Minibinder edits against a Pedobacter lipid-binding hydrolase

The target is a lipid-binding hydrolase from Pedobacter, or possibly one domain of it.

Target sequence: MKKYTYILALFVIMLSACKKDEVIGGTAVQDMSGEWWVQIDGEGGYYQLITYNTADNSSTQMWMDASGFWAGPGQHVSSKINVNVQDLTFSAENAPNVGEYESDEPLTMTITNGKIIKNGAIGPSSKAVTDSISLTIKFSDDPDSYNLRGYHRTKFSGDDH

Starting binder sequence: SKKLIKKTKRIFKLLTDNFEQQLNRYLFQKNQQAPPEIPLPQAQKNNKLASKIMKPFKAIMAIILKKVIKAIQ

Predicted complex (target, then binder):
């Protein structure tokens, strides 16, 4: 634990020497990136999903991270997933989990029917227009699939869970 | 053994991918969590920074993996 902390700290210090010529605009997957609130099968409470770019700024893959769904406190299920930025669709087939997850066997996840619709949802309290997300996900340690549907986090705290 | 070498390579790949995932999540969430502190255009510049960190990290991990495999053999 401590040596990984020192390695991360060393790399953070190296960041201060960055050159100025920056590309303004965003990542290749910026339209599919976000913090999302989703419900499982349209019921119960909301769980957070986070999608974001890879370090190499891939236009065909992004990270999907879940910390409250399938993983308990201090745990994450995270995987690189396939994206189509033109169609705002995403998928995964037996994608390996790289997050902190307690299991006897390596966890994989499969995602079908992944779709983001711009302006396809509203914040439940604020009524602010935001994007929708939907997917079907199956984990290798469970025989069932789960339908997740939700919305991109708004700037209003009343829409947070 | 050949089995142990395969397992070691897989472990190092998972460690490298886990580090990248944590770094990129941190950079992404830092920009989302501090609305008055970090403007959205500045947050989008973090992609170039993540790449600059990951290149030497991957090089270091490759060196360590080579040494561990040599010690197994």
């Amino acid at each position: 634990m401590k040596k990984y902390t020192y390695i991360l700290a060393l790399f953070v210090i190296m960041l201060s020497a960055c050159k100025k010529d920056e590309v303004i605009g965003g990542t290749a997957v910026q339209d599919m990136s976000g913090e999302w609130w989703v419900q499982i099968d349209g019921e119960g409470g909301y769980y957070q999903l986070i999608t974001y770019n890879t370090a190499d700024n891939s236009s065909t893959q992004m990270w999907m991270d879940a910390s409250g769904f399938w993983a308990g406190p201090g745990q994450h299920v995270s995987s690189k997933i396939n994206v189509n930025v033109q169609d705002l669709t995403f998928s995964a087939e037996n994608a390996p989990n790289v997050g902190e997850y307690e299991s006897d066997e390596p966890l994989t996840m499969t995602i079908t029917n992944g779709k983001i619709i711009k302006n396809g949802a509203i914040g439940p309290s604020s009524k602010a227009v935001t994007d929708s997300i939907s997917l079907t996900i199956k984990f290798s340690d469970d025989p069932d699939s789960y339908n997740l549907r939700g919305y991109h986090r708004t700037k209003f705290s009343g829409d947070d869970h | 053994s050949k089995k142990l070498i395969k397992k070691t390579k897989r472990i190092f790949k998972l460690l490298t991918d886990n580090f990248e995932q944590q770094l990129n999540r941190y950079l992404f969430q830092k920009n989302q969590q501090a609305p008055p502190e970090i403007p959205l255009p500045q947050a989008q510049k973090n992609n170039k920074l993540a790449s600059k960190i990951m290149k030497p990290f991957k090089a270091i991990m490759a060196i360590i993996l080579k040494k561990v495999i040599k010690a197994i053999q």

All structures and outcomes here are predicted by a model, and none has been measured.

1. What does Q44Y do to the starting binder, our first parent sequence? Q44, on the binder's second helix, lies against target loop residues G25 and G26 and hydrogen-bonds to the G25 backbone. The edit is computed to be unfavorable. The design has no reliable placement on the target, but a rigid ring may fit this loop less well than a flexible chain.

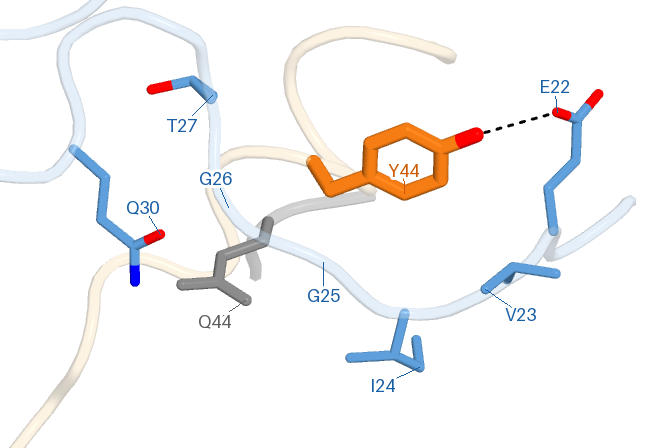
Q44Y is shown near target G25, G26 and T27, with the old side chain gray, the new one orange and target residues blue. Here and below, any dashes link polar atoms that lie close in one sampled model; the text follows the consensus of the predictions, so the two can differ.

2. How does F28D fare? F28, on the binder's first helix, rests on target S33, G34, I50 and Y52. Aspartate here is predicted to impair binding. Its contacts are uncertain, though a short, charged group is probably a poor cover for the nonpolar surfaces of I50 and Y52.

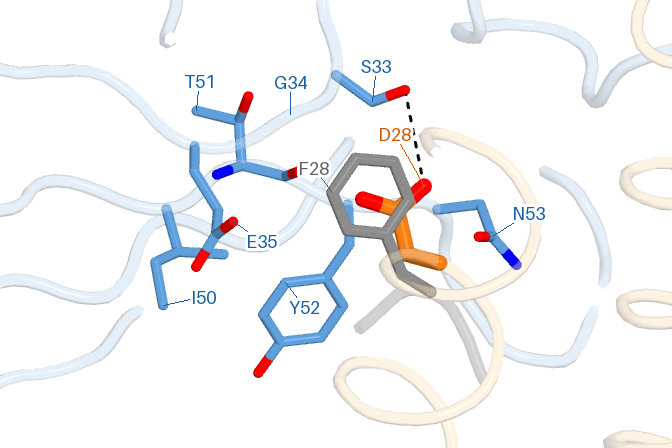
F28D is shown with target S33, G34, I50 and Y52.

3. What about F28N, which puts a neutral amide in place of the ring on target S33, G34, I50 and Y52? This edit is also computed to be unfavorable. No dependable structure emerges. Since asparagine is uncharged, loss of the ring is a likelier common cause for these two results than charge alone.

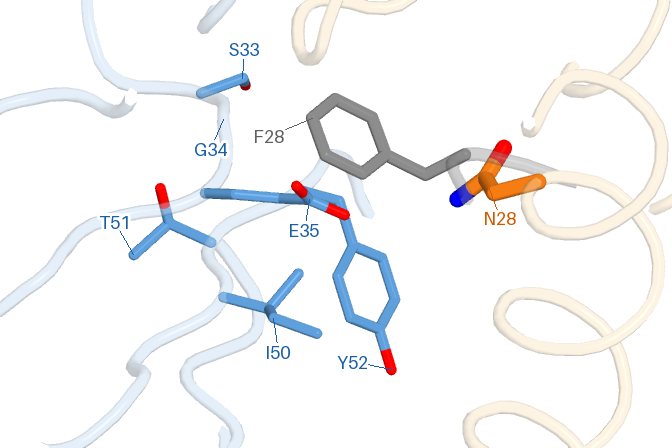
F28N is shown with target S33, G34, I50 and Y52.

4. What follows from L49H? In the parent sequence, L49 on the second helix touches L15 in the target's hydrophobic N-terminal stretch. Histidine is predicted to impair binding. Where it would sit is unclear, but its polar ring may be a poorer partner for leucine.

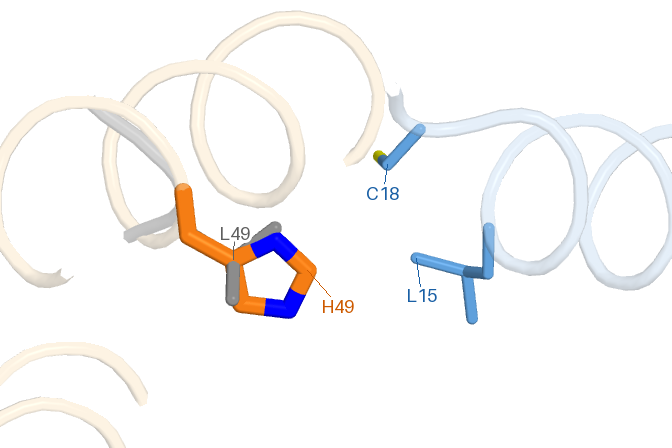
L49H appears beside target L15 and C18.

5. Does F57I make a difference? F57, farther along the binder's second helix, meets target I7 and F11. The swap is computed to be unfavorable. The model cannot place this design with confidence. Isoleucine is still hydrophobic, so the size or shape of the ring may be what matters.

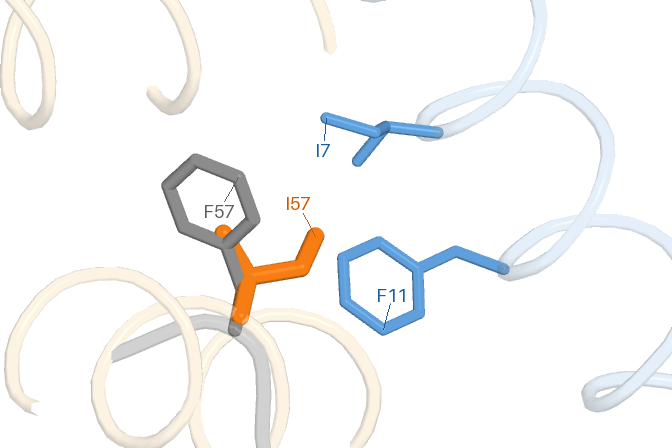
F57I is laid onto the pose of the parent sequence, beside target I7 and F11.

6. What happens with M54Q, where the binder's second helix touches target A55? The edit is predicted to impair binding, so the starting binder remains the parent sequence. The new contacts are unresolved. An amide plausibly suits the methyl group of alanine less well than methionine does.

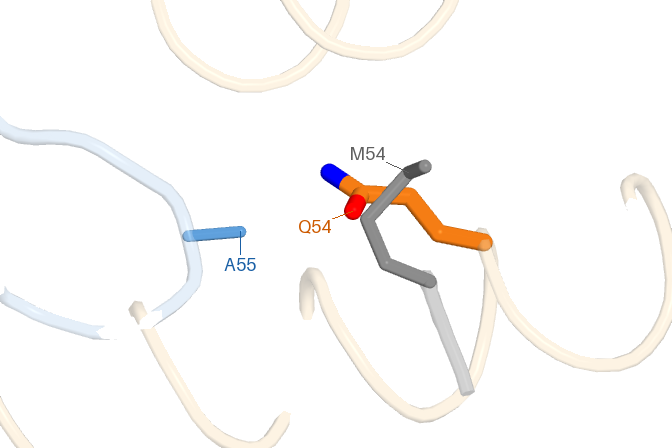
M54Q is drawn with target A55.

7. What is the effect of Q21M? Q21, on the binder's first helix, lies against target W63, S78 and V98. Its side chain hydrogen-bonds to target Y52 and D65, and its backbone also bonds to Y52. The edit is predicted to improve binding greatly, and this design becomes the parent sequence. M21 keeps the packing and the backbone bond while giving up the side-chain bonds. Those bonds probably do not repay the cost of stripping water from an amide beside tryptophan and valine.

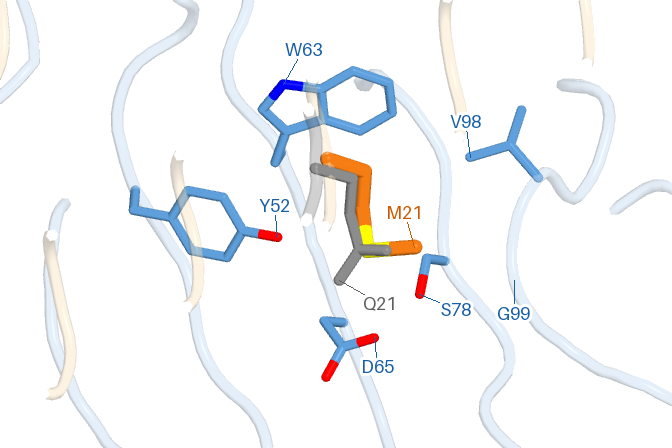
Q21M is shown among target Y52, W63, D65, S78 and V98.

8. How does P41T compare? P41, early in the binder's second helix, only grazes target I24 and G25. Predicted binding is essentially unchanged, and the edit is not kept. T41 just brushes G25, suggesting that neither residue adds much to the interface.

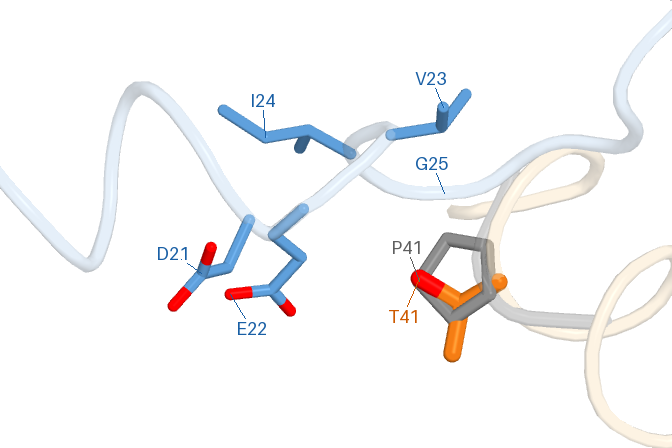
P41T appears near target V23, I24 and G25.

9. What does M21R do where the binder's methionine meets target W63, S78 and V98? It is computed to be strongly unfavorable. R21 retains that packing and the backbone bond to target Y52, adding salt bridges to target D65 and E100 and a hydrogen bond to S78. Elsewhere, binder N18 gains contact with V98, but binder R25 loses its bond to target H76 and binder Q29 leaves target I50. The cost of partly burying a charge and disturbing these neighbors may outweigh the new salt bridges.

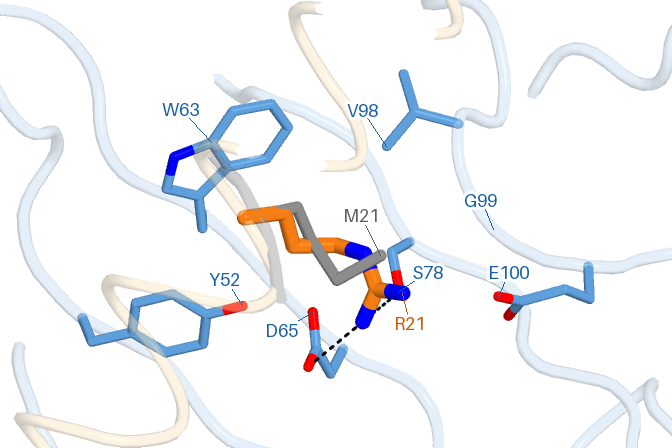
M21R is shown among target W63, D65, S78, V98 and E100.

10. How does the design respond to R25W? R25, on the binder's first helix, lies against target Y52 and D65, forms a salt bridge with D65 and hydrogen-bonds to target H76. Tryptophan is predicted to impair binding severely. The resulting arrangement is uncertain, but a bulky neutral ring cannot form the salt bridge, which likely contributes.

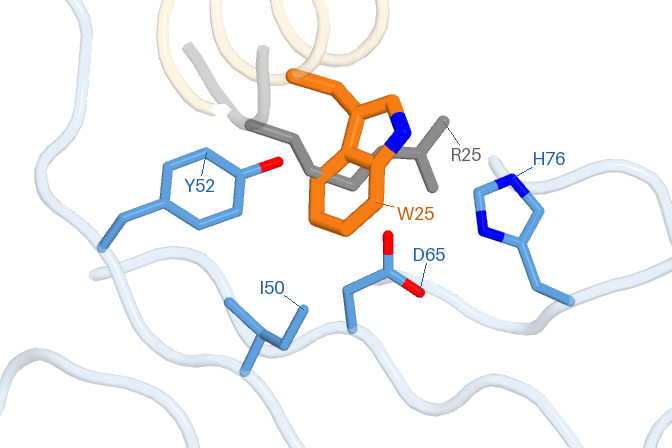
R25W is drawn with target Y52, D65 and H76.

11. What comes of F28L, which offers target S33, G34, I50 and Y52 a branched hydrocarbon in place of the ring they contact? The edit is computed to be highly unfavorable. No trustworthy pose results. Hydrophobicity alone seems insufficient, perhaps because leucine lacks a broad, flat face to lay over G34.

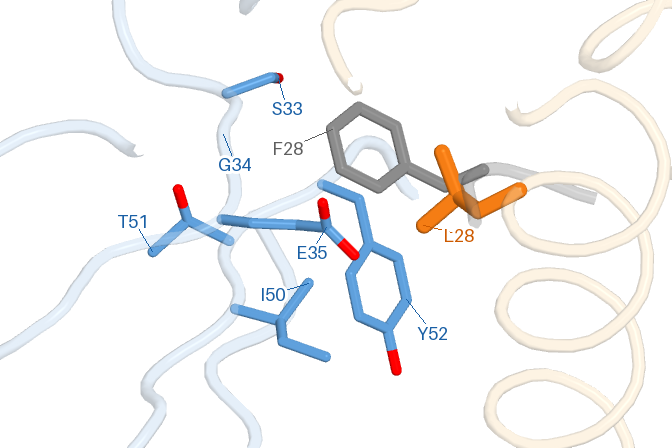
F28L is overlaid on the pose of the parent sequence, with target S33, G34, I50 and Y52.

12. What if M21G removes the side chain that touches target W63, S78 and V98? This is predicted to impair binding. G21 keeps only the backbone bond to target Y52, and the binder shifts. Its D17 leaves W63 and V98, its L14 and R25 pack against target P96 and H76 respectively, and its E20 forms a salt bridge with target K80. These gains apparently cannot replace the lost packing, and glycine may also loosen the helix.

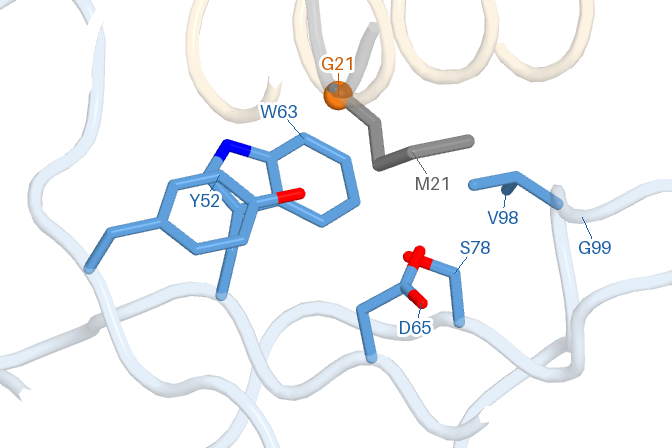
M21G is shown with target Y52, W63, S78 and V98.

13. How does A50M turn out? A50, on the binder's second helix, sits against target A55. Methionine is computed to be very unfavorable here. Its contacts cannot be assigned reliably, but the helix may approach the target too closely to fit a long side chain.

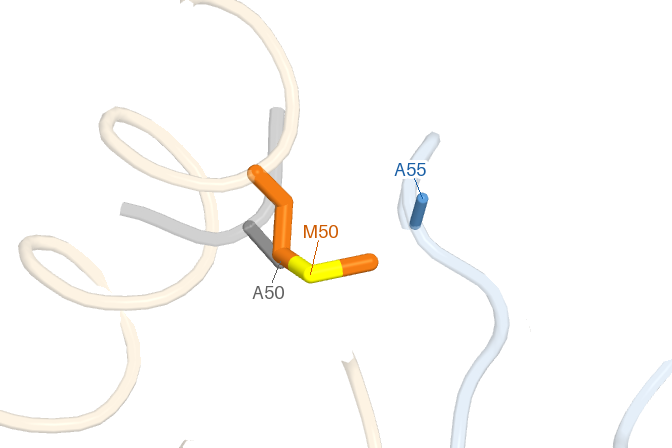
A50M appears beside target A55.

14. What does Q44M change? In the current parent sequence, Q44 makes only glancing contact with target I24. The edit is predicted to improve binding and is carried forward, giving Q21M+Q44M. M44 settles against target G26 and T27. A flexible, nonpolar chain may follow this loop better than glutamine or tyrosine, although tyrosine is tested in a different parent sequence.

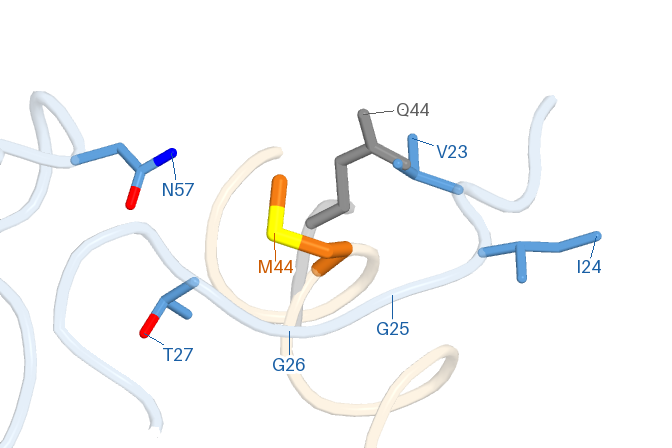
Q44M is shown along target I24, G25, G26 and T27.

15. Does F28Y matter, adding a hydroxyl to the ring that covers target S33, G34, I50 and Y52? It is predicted to impair binding sharply. The model finds no convincing placement. The site may lack either room or a hydrogen-bond partner for the hydroxyl.

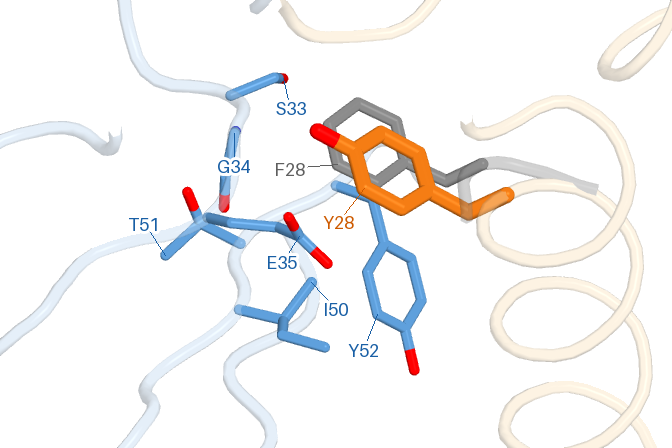
F28Y is drawn with target S33, G34, I50 and Y52.

16. What about P39Q, near the start of the binder's second helix, where proline has no consistent target contact? The edit is computed to be favorable and joins the parent sequence. Q39 has no lasting contact either, and binder Q32 loses a backbone hydrogen bond to target K155, so the contacts do not explain the gain. Removing a proline might help the helix form.

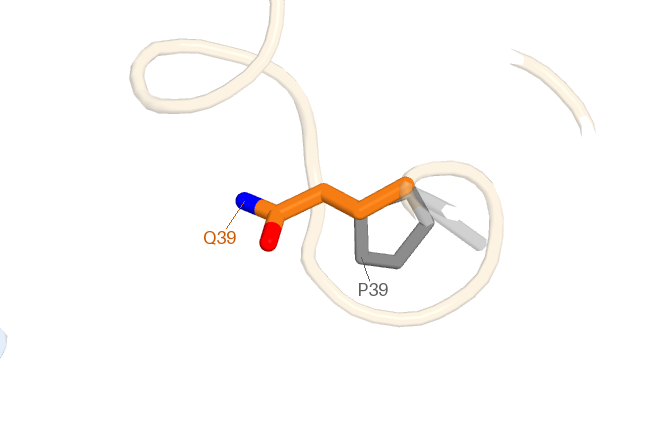
P39Q is shown with no target residue close enough to draw.

17. How does M21Y fare in place of the methionine against target W63, S78 and V98? It is computed to be about neutral, so M21 stays. Y21 preserves that packing and the backbone bond to target Y52, reaches target G99 and hydrogen-bonds to target E100. Binder Q22 also bonds to E100, while binder R25 loses its packing against target D65. The ring probably supplies nonpolar contact much as methionine does, with the other changes roughly cancelling.

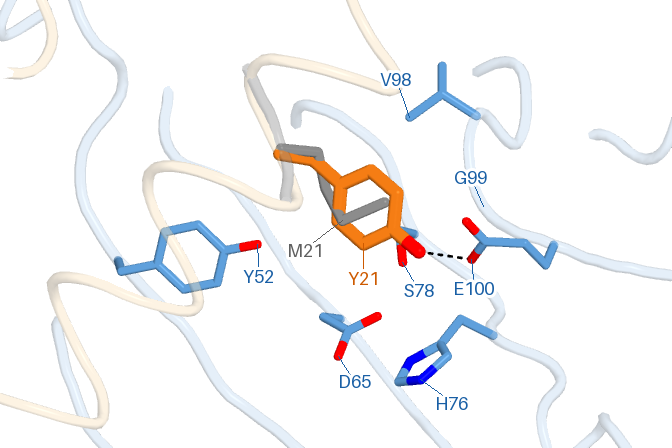
M21Y is shown among target Y52, S78, V98, G99 and E100.

The best design overall is Q21M+P39Q+Q44M. Its interface is confidently modelled, and it is predicted to bind far better than the starting binder.

Final binder sequence: SKKLIKKTKRIFKLLTDNFEMQLNRYLFQKNQQAPPEIQLPQAMKNNKLASKIMKPFKAIMAIILKKVIKAIQ

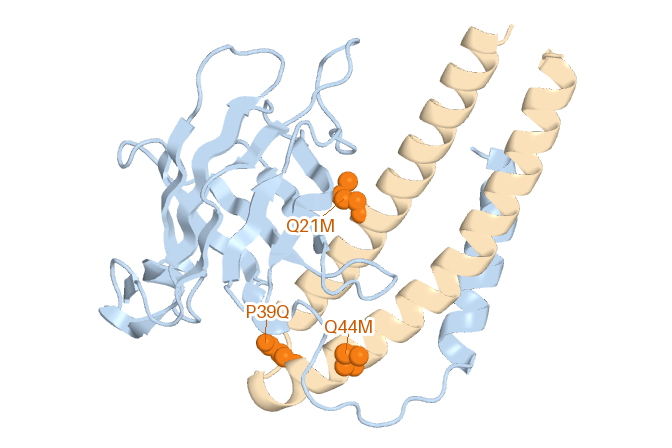
The whole final complex is shown with the target pale blue, the binder pale orange and the side chains that differ from the start as orange spheres.

The predictions favor a first helix that covers target I50, Y52, W63 and V98. At binder position 21 they favor a large, uncharged, mostly nonpolar side chain, methionine or tyrosine, over glutamine, arginine or glycine. At 28, phenylalanine outranks aspartate, asparagine, leucine and even tyrosine. At 25, arginine pairs with target D65 and H76 and is much preferred to tryptophan. Binder N18, E20, N24 and Q29 add hydrogen bonds, though no edit tests them.

On the second helix, the predictions favor methionine at 44 against target V23, G26 and T27, and a small alanine at 50 and a nonpolar methionine at 54 against target A55. Glutamine is preferred to proline at 39. Binder L49 and F57 are favored in the starting design, although their target contacts are absent from the final complex. Overall, the predictions argue against crowding target A55, altering the ring of binder F28, or putting polar groups at nonpolar contacts merely to gain hydrogen bonds or salt bridges.